# Shaping an antibody Fv against the Veg protein

The antibody covers a largely hydrophobic surface of the clostridial Veg protein. Its heavy chain (VH) lies across a helical patch, its light chain (VL) covers neighbouring strands, and both reach the target's C-terminal stretch.

Target: MEKMNVLDSIKRNIEDHLGEKVVLKANSGRKRVVVNNGIIEKTYPSIFVVRLESDTQRKVSYSYSDVLTKTVQLVFAV

Starting design: VH: QVQLQESGPGLVKPSQTLSLTCSFSGFSLSEVFAAVGWIRQPSGKGLEWLAHIDFLGDTDYNPSLKSRLTISKDTSKNQVSLKITSVTAADTAVYFCAREYYGVILFYSWGQGTLVTVSS VL: DIQMTQSTSSLSASVGDRVTITCRASQSVSIDLNWYQQKPGKAVKLLIYWASNLRSGVPSRFSGSGSGTDYTLTISSLQQEDFATYFCQQFEELPATFGQGTKLEIK

Co-folded model of the target and the binder:
Amino acid sequence: MEKMNVLDSIKRNIEDHLGEKVVLKANSGRKRVVVNNGIIEKTYPSIFVVRLESDTQRKVSYSYSDVLTKTVQLVFAV
Amino acid sequence: QVQLQESGPGLVKPSQTLSLTCSFSGFSLSEVFAAVGWIRQPSGKGLEWLAHIDFLGDTDYNPSLKSRLTISKDTSKNQVSLKITSVTAADTAVYFCAREYYGVILFYSWGQGTLVTVSS
Amino acid sequence: DIQMTQSTSSLSASVGDRVTITCRASQSVSIDLNWYQQKPGKAVKLLIYWASNLRSGVPSRFSGSGSGTDYTLTISSLQQEDFATYFCQQFEELPATFGQGTKLEIK
Repeated sequence: MEKMNVLDSIKRNIEDHLGEKVVLKANSGRKRVVVNNGIIEKTYPSIFVVRLESDTQRKVSYSYSDVLTKTVQLVFAV
Repeated sequence: QVQLQESGPGLVKPSQTLSLTCSFSGFSLSEVFAAVGWIRQPSGKGLEWLAHIDFLGDTDYNPSLKSRLTISKDTSKNQVSLKITSVTAADTAVYFCAREYYGVILFYSWGQGTLVTVSS
Repeated sequence: DIQMTQSTSSLSASVGDRVTITCRASQSVSIDLNWYQQKPGKAVKLLIYWASNLRSGVPSRFSGSGSGTDYTLTISSLQQEDFATYFCQQFEELPATFGQGTKLEIK
């Protein structure tokens, strides 16, 4: 499977979880790593937005390539 | 609904190649975030991670066994295979396959395991 | 390789007890740590991932905590079905490694 098709698959998978809870771990640019709980709030052509559970006024965004490269790691309901 | 089942030879002679198959249902390795790993447990001992293969076809192996291990997948058959060459009595164990979450090594659905005994 | 040590191999307890199982890593695993339950004749079950996140469907009497090298699994009020062997597992670096297990037995 080529990487271009995989990015579309990642995008579609995240779109299918719109409004759903997610647990995510992302590099903050330091060795210290934070796991956050959130909800997939909105998707755009190249990025998606997560509303954080710890501060419902706070939103973070990631690209679909961030998921592919494991810059952000996502776990939906398991 | 997700089920994984290991199949293997039961008994293998030393120096031979051990071949294992994981057959699964309820998910596909074509799905994003899908991966399958192999874990073994010698009698009365702890669990040892062996290898995994993900939806991209990327693999990693336990370096203590890497030269003897080969993992492969057949996505259309919902199967993952593991081969271990040059087996010894130390390879006697229950072998598990498990559904793993891509990007993390999180085994969230396991097979029941299959016993393999290496004996003359 | 990161060694995971569960210093207690066997633990006796009664229904209703609070039970704590510990897991120590030879170096920091940065909360990349999971807990599993194993019973004879049954599939291994994931209980907790990323140190403290409870898997859906796992009873709330199970909890996990810890950071760095020291992690704990707590069962707040032990039930009959909780007698099993419990394993921690790190994935901070490959190879993923497991603790030796702690067998929880009825007193």

All structures here are predicted, and every verdict on binding comes from scoring their interfaces rather than from measurement. Numbering is sequential along each chain. Antibody residues are marked VH or VL, and unmarked residues belong to Veg. The starting design is our first lead.

## 1. VH Tyr102 to Phe

This CDR-H3 tyrosine rests against Lys70 and hydrogen-bonds to the Leu68 backbone. With phenylalanine, the mutant scores above the start and becomes the current lead. The ring stays on Lys70 while the hydrogen bond disappears, so the hydroxyl perhaps does not repay the cost of shedding its water.

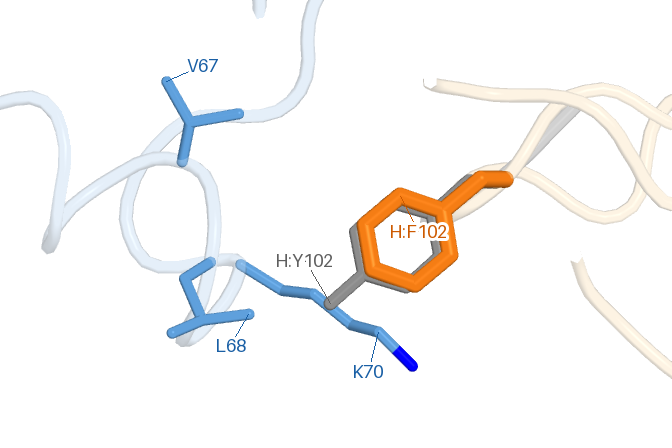
VH Tyr102 to Phe, with the old side chain gray, the new one orange, and target Val67, Leu68 and Lys70 blue. Throughout, dashed lines are the polar contacts of just the one model drawn; the text counts only contacts that most of the models share.

## 2. VL Trp50 to Met

In CDR-L2, the tryptophan spreads over Val23, Leu24, Lys25, Val35, Gln73 and Val75. The methionine mutant is expected to be a weaker binder than the current lead. It reaches only Val23 and Val75, and a thin, flexible chain probably cannot replace a broad ring on these strands.

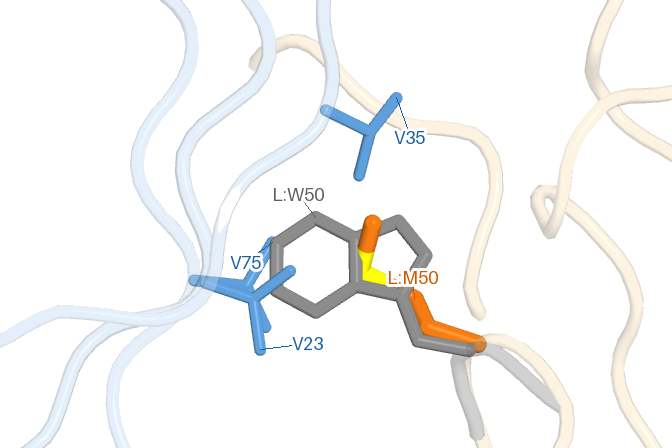
VL Trp50 to Met near Val23, Val35 and Val75, with the old binder laid onto the new pose.

## 3. VH Phe33 to Arg

The CDR-H1 phenylalanine touches Asn13 and Val67. Arginine here scores below the current lead. It keeps Asn13 but loses Val67, suggesting that a charged side chain poorly suits the nonpolar part of this site.

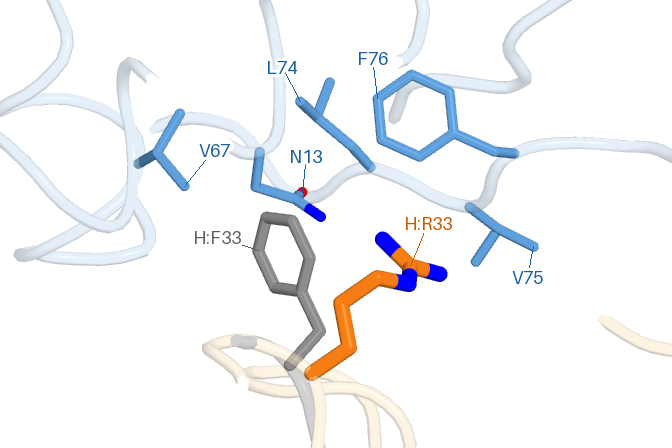
VH Phe33 to Arg beside Asn13, Val67 and Leu74.

## 4. VL Glu92 to Asp

This CDR-L3 glutamate only grazes Lys25. The aspartate mutant scores about level with the current lead, which stays. The shorter acid makes no lasting contact, but there is apparently little to lose at this stage.

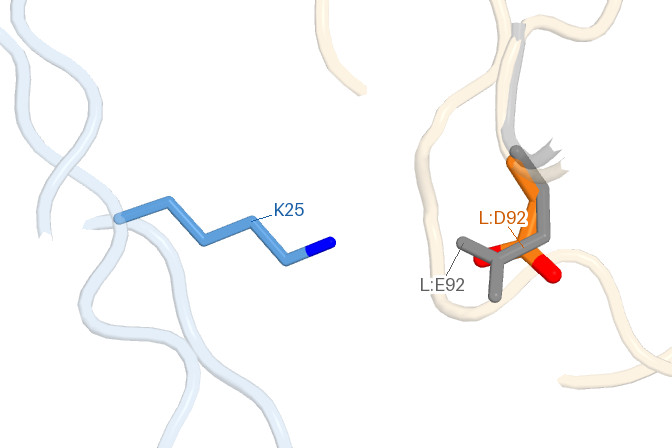
VL Glu92 to Asp near Lys25.

## 5. VL Val29 to Ile and VL Ser30 to Tyr

In CDR-L1, the valine has no regular target partner, and the serine backbone hydrogen-bonds to Lys25. The mutant is expected to be a stronger binder, so both changes enter the current lead. The tyrosine keeps the backbone bond, and the isoleucine stays off the target. Elsewhere, VH Phe33 gains Leu74, and VL Ser56 forms a backbone hydrogen bond with Val78. The benefit may be indirect, and neither change can be credited alone.

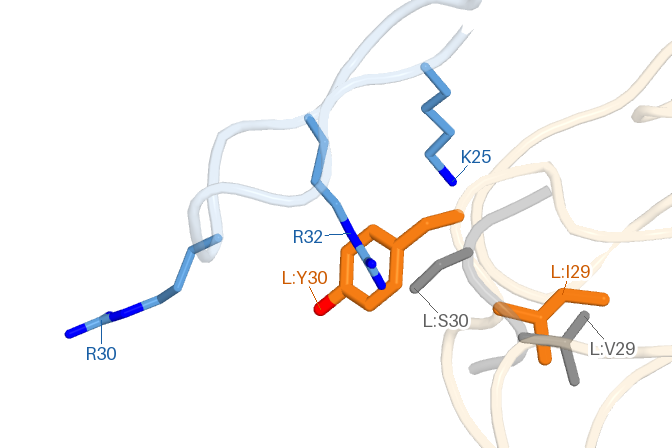
VL Val29 to Ile and VL Ser30 to Tyr, with target Lys25, Arg30 and Arg32.

## 6. VH Gly103 to Leu and VL Ile31 to Leu

The CDR-H3 glycine hydrogen-bonds through its backbone to Gln73, while the CDR-L1 isoleucine leans on Val35. Together the changes score far below the current lead. VH Leu103 loses the bond and merely brushes its neighbours, VL Leu31 shifts to Val33, and CDR-H1 loses hydrophobic contacts. Bulk in place of glycine may unseat the heavy chain, though either change could be responsible.

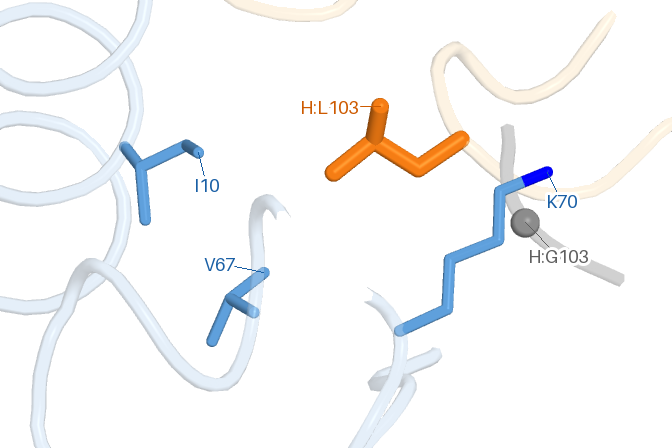
VH Gly103 to Leu among Ile10, Val67 and Lys70.

## 7. VH Gly103 to Trp and VL Tyr49 to Ile

The same glycine, bonded to Gln73, changes alongside a framework tyrosine that touches Val23 and Val78. A much weaker binder is expected. The tryptophan keeps the backbone bond and contacts Val67, Lys70, Gln73 and Leu74, and the isoleucine meets Val23 and Val75. However, VH Phe33 loses Leu74, VH Phe102 loses Lys70 and VH Val104 loses Val75. The large ring plausibly displaces its neighbours, although the VL change may also cost something.

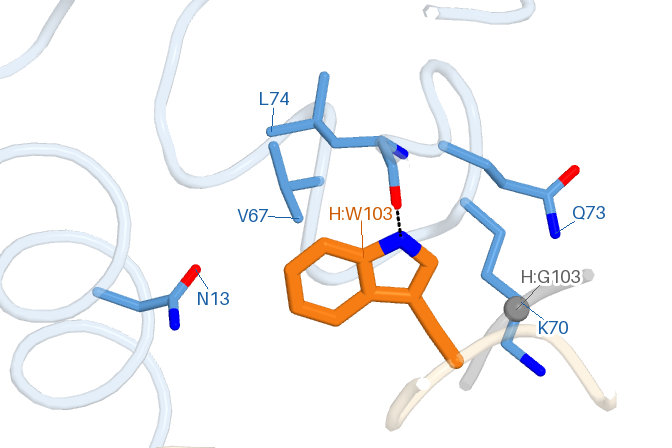
VH Gly103 to Trp with Val67, Lys70, Gln73 and Leu74.

## 8. VL Trp50 to Tyr and VL Asn53 to Ser

The tryptophan spans the strand patch around Val23, Lys25 and Val75, and the asparagine skims Val23, Val35 and Asn37. This pair scores far below the current lead. Tyrosine holds only Val23 and Val35, while serine remains marginal. Reduced coverage of the strands is the likely cause, but the serine's share is unknown.

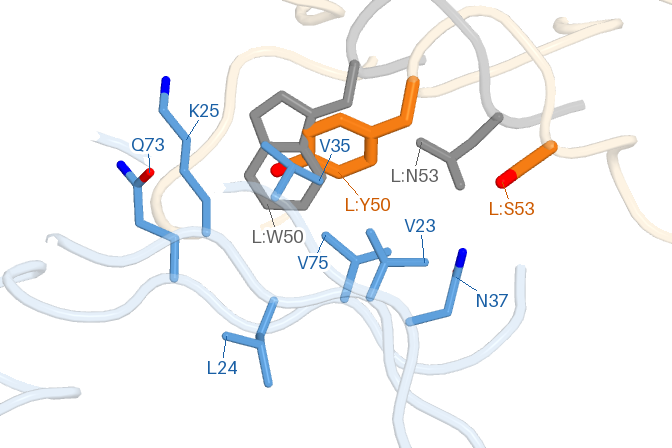
VL Trp50 to Tyr and VL Asn53 to Ser over Val23, Lys25, Val35, Asn37 and Val75.

## 9. VH Phe102 to Thr and VH Tyr108 to Val

These CDR-H3 rings lie against Lys70 and Val78, respectively. Replacing both is expected to give a much weaker binder. Threonine hardly reaches Lys70, valine loses hold of the target, and VH Tyr101 slips off Leu74. The small, branched side chains seem too short for these sites.

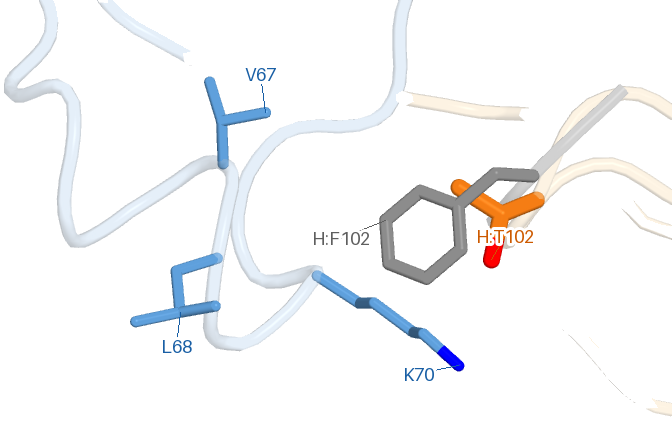
VH Phe102 to Thr beside Val67, Leu68 and Lys70.

## 10. VL Trp50 to Phe

Here the tryptophan covering the strands changes alone. The mutant scores below the current lead. Phenylalanine retains Val23, Lys25, Val35 and Val75 but misses Leu24 and Gln73, which suggests that ring size matters beyond simply being aromatic.

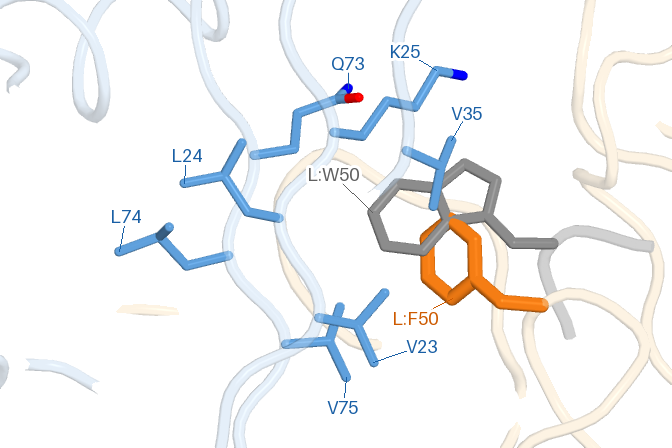
VL Trp50 to Phe against Val23, Leu24, Lys25, Val35, Gln73 and Val75.

## 11. VH Phe55 to Trp and VH Glu100 to Gly

Neither the CDR-H2 phenylalanine nor the CDR-H3 glutamate consistently touches Veg. The mutant scores above the current lead and replaces it, carrying both changes forward. The tryptophan settles on Val6, Ser9 and Ile10, while the glycine makes no lasting contact. VH Phe102 also gains Leu68, and VL Glu92 forms a salt bridge with Lys25. Better coverage of the helix is an attractive explanation, but the glycine could also help by letting CDR-H3 adjust.

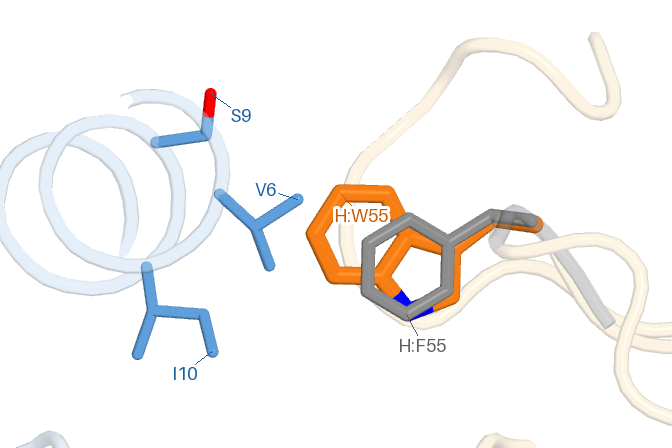
VH Phe55 to Trp beside Val6, Ser9 and Ile10.

## 12. VL Trp50 to Glu and VL Asn53 to Thr

The tryptophan now covers Val23, Lys25, Gln73 and Val75, and the asparagine hydrogen-bonds to Asn37. The mutant is expected to be a far weaker binder than the current lead. Both new residues touch only Val23, and the Asn37 bond is gone. A carboxylate probably suits this valine-rich patch badly, and it forms no compensating salt bridge with Lys25.

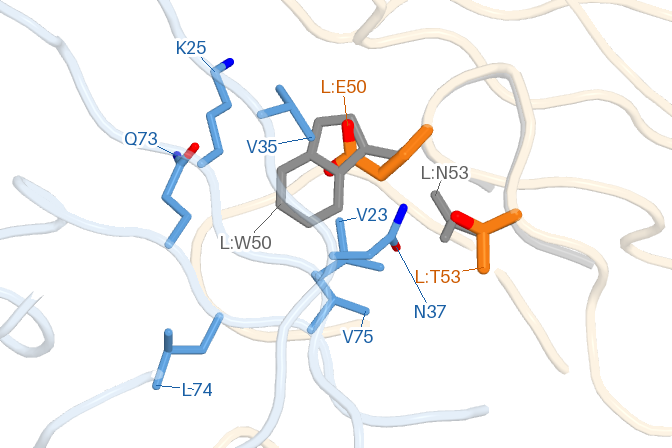
VL Trp50 to Glu and VL Asn53 to Thr, with Val23, Lys25, Asn37, Gln73 and Val75.

## 13. VH Trp55 to Phe and VH Phe102 to Trp

VH Trp55 sits on Val6, Ser9 and Ile10, and VH Phe102 on Leu68 and Lys70. Swapping the rings scores below the current lead. VH Trp102 adds Ile10 and Val67, but VH Phe55 loses the helix. This fits a useful role for VH Trp55 without isolating it.

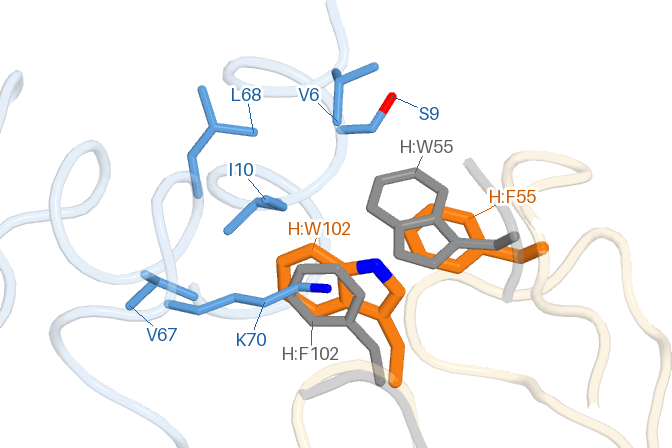
VH Trp55 to Phe and VH Phe102 to Trp, with Val6, Ser9, Ile10, Val67, Leu68 and Lys70.

## 14. VH Val32 to Leu and VH Phe33 to Asn

The valine contacts Ser9, Ile10 and Asn13, and the phenylalanine Ile10, Asn13, Val67 and Leu74. This mutant scores far below the current lead. Leucine gives up Ser9 and adds a backbone hydrogen bond to Asn13, while asparagine finds no steady partner. As with arginine earlier, losing the hydrophobic ring is a likely cost, though the leucine may contribute.

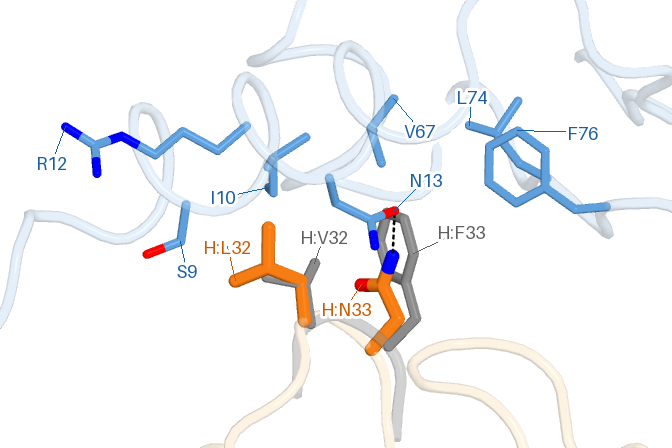
VH Val32 to Leu and VH Phe33 to Asn near Ser9, Ile10, Asn13, Val67 and Leu74.

## 15. VL Glu92 to Pro

In the current lead, this glutamate makes a salt bridge with Lys25. Proline is expected to make a weaker binder. It has no stable target contact, so the lost charge pair may explain the result, as may proline's constraint on the loop.

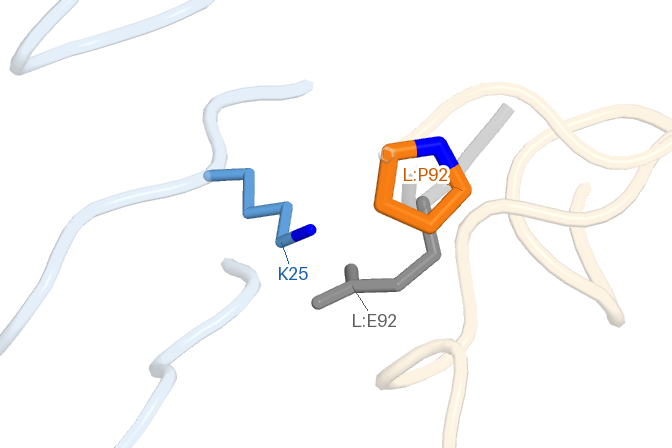
VL Glu92 to Pro near Lys25.

## 16. VH Phe102 to Asp and VL Arg55 to Leu

The phenylalanine lies on Leu68 and Lys70, and the CDR-L2 arginine on Val78. The combination scores far below the current lead. Aspartate forms a salt bridge with Lys70 and leucine keeps Val78, but the Leu68 contact goes, as does VL Glu92's bridge to Lys25. A charge pair seems a poor substitute for ring packing, although removing the arginine may matter too.

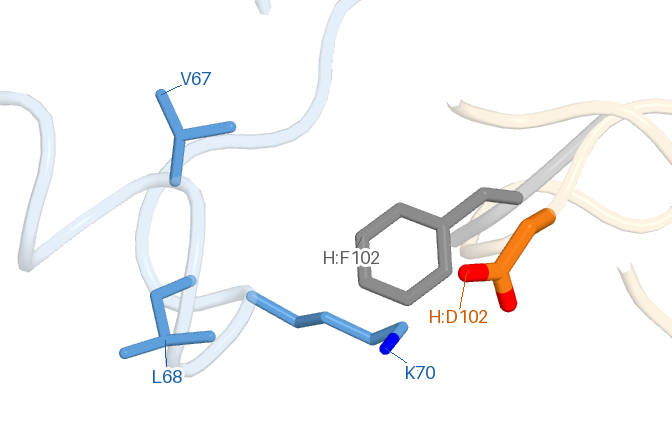
VH Phe102 to Asp with Val67, Leu68 and Lys70.

## 17. VL Tyr49 to Phe

This framework tyrosine now touches Val78. The phenylalanine mutant scores about the same, and the current lead is retained. The ring adds Val23 and Val75, while VL Glu92 loses its salt bridge. These effects may cancel, and the hydroxyl appears dispensable.

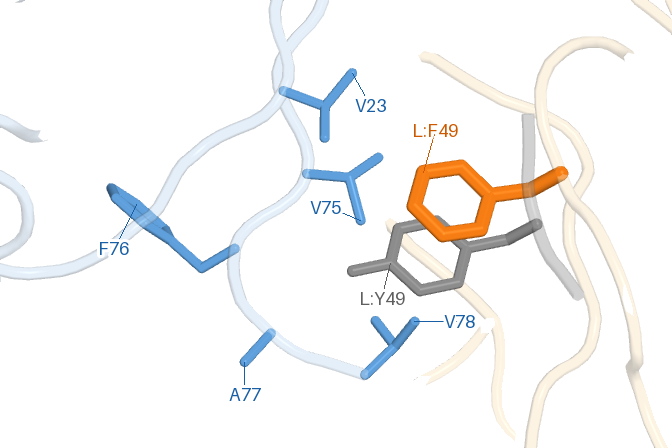
VL Tyr49 to Phe beside Val23, Val75 and Val78.

## 18. VH Tyr101 to Ala and VL Asp32 to Asn

The CDR-H3 tyrosine lies along Val75 and Val78 and hydrogen-bonds to the Phe76 backbone, while the CDR-L1 aspartate forms a salt bridge with Lys25. A weaker binder is expected from this pair. Alanine loses the tyrosine's contacts, and asparagine touches Lys25 without pairing charges. Either loss could explain the drop, which new salt bridges from VH Asp54 and VH Asp58 to Lys70 apparently fail to offset.

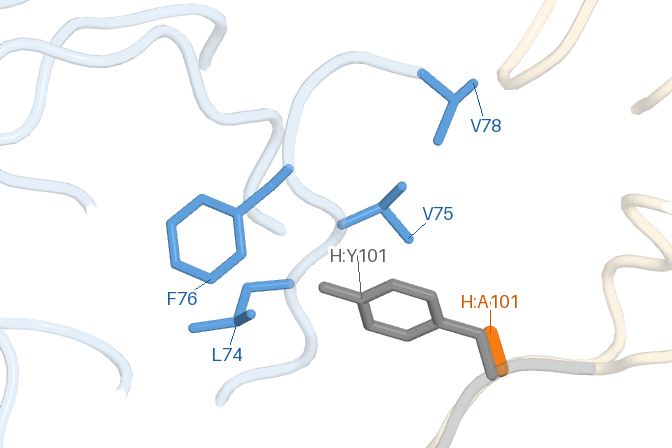
VH Tyr101 to Ala alongside Leu74, Val75, Phe76 and Val78.

## The best design and what Veg wants

Mutant 11 is the best overall, scoring far above the start with a confidently predicted interface. It carries VH Phe55 to Trp, VH Glu100 to Gly, VH Tyr102 to Phe, VL Val29 to Ile and VL Ser30 to Tyr.

Final design: VH: QVQLQESGPGLVKPSQTLSLTCSFSGFSLSEVFAAVGWIRQPSGKGLEWLAHIDWLGDTDYNPSLKSRLTISKDTSKNQVSLKITSVTAADTAVYFCARGYFGVILFYSWGQGTLVTVSS VL: DIQMTQSTSSLSASVGDRVTITCRASQSIYIDLNWYQQKPGKAVKLLIYWASNLRSGVPSRFSGSGSGTDYTLTISSLQQEDFATYFCQQFEELPATFGQGTKLEIK

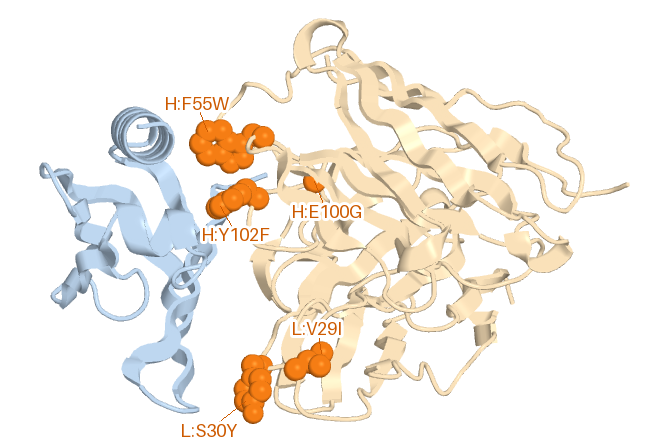
The final complex, with Veg pale blue, the antibody pale orange and side chains that differ from the start as orange spheres.

The predictions favor aromatic rings fitted to Veg's hydrophobic patches. On the helical side, these are VH Phe33 against Val67, VH Trp55 over Val6 and Ile10, and VH Phe102 on Leu68 and Lys70. On the strands, VL Trp50 outscores every replacement tried, and VH Tyr101 combines packing with a hydrogen bond to the target backbone. The favored design also keeps the acids VL Asp32 and VL Glu92 beside Lys25, and a compact VH Gly103 bonded to Gln73.

The models argue against shrinking VL Trp50, putting small polar or charged residues at VH positions 33 and 102, and adding bulk at VH position 103, though much of that evidence comes from paired changes. A new contact or salt bridge is best judged by what happens to the packing around it.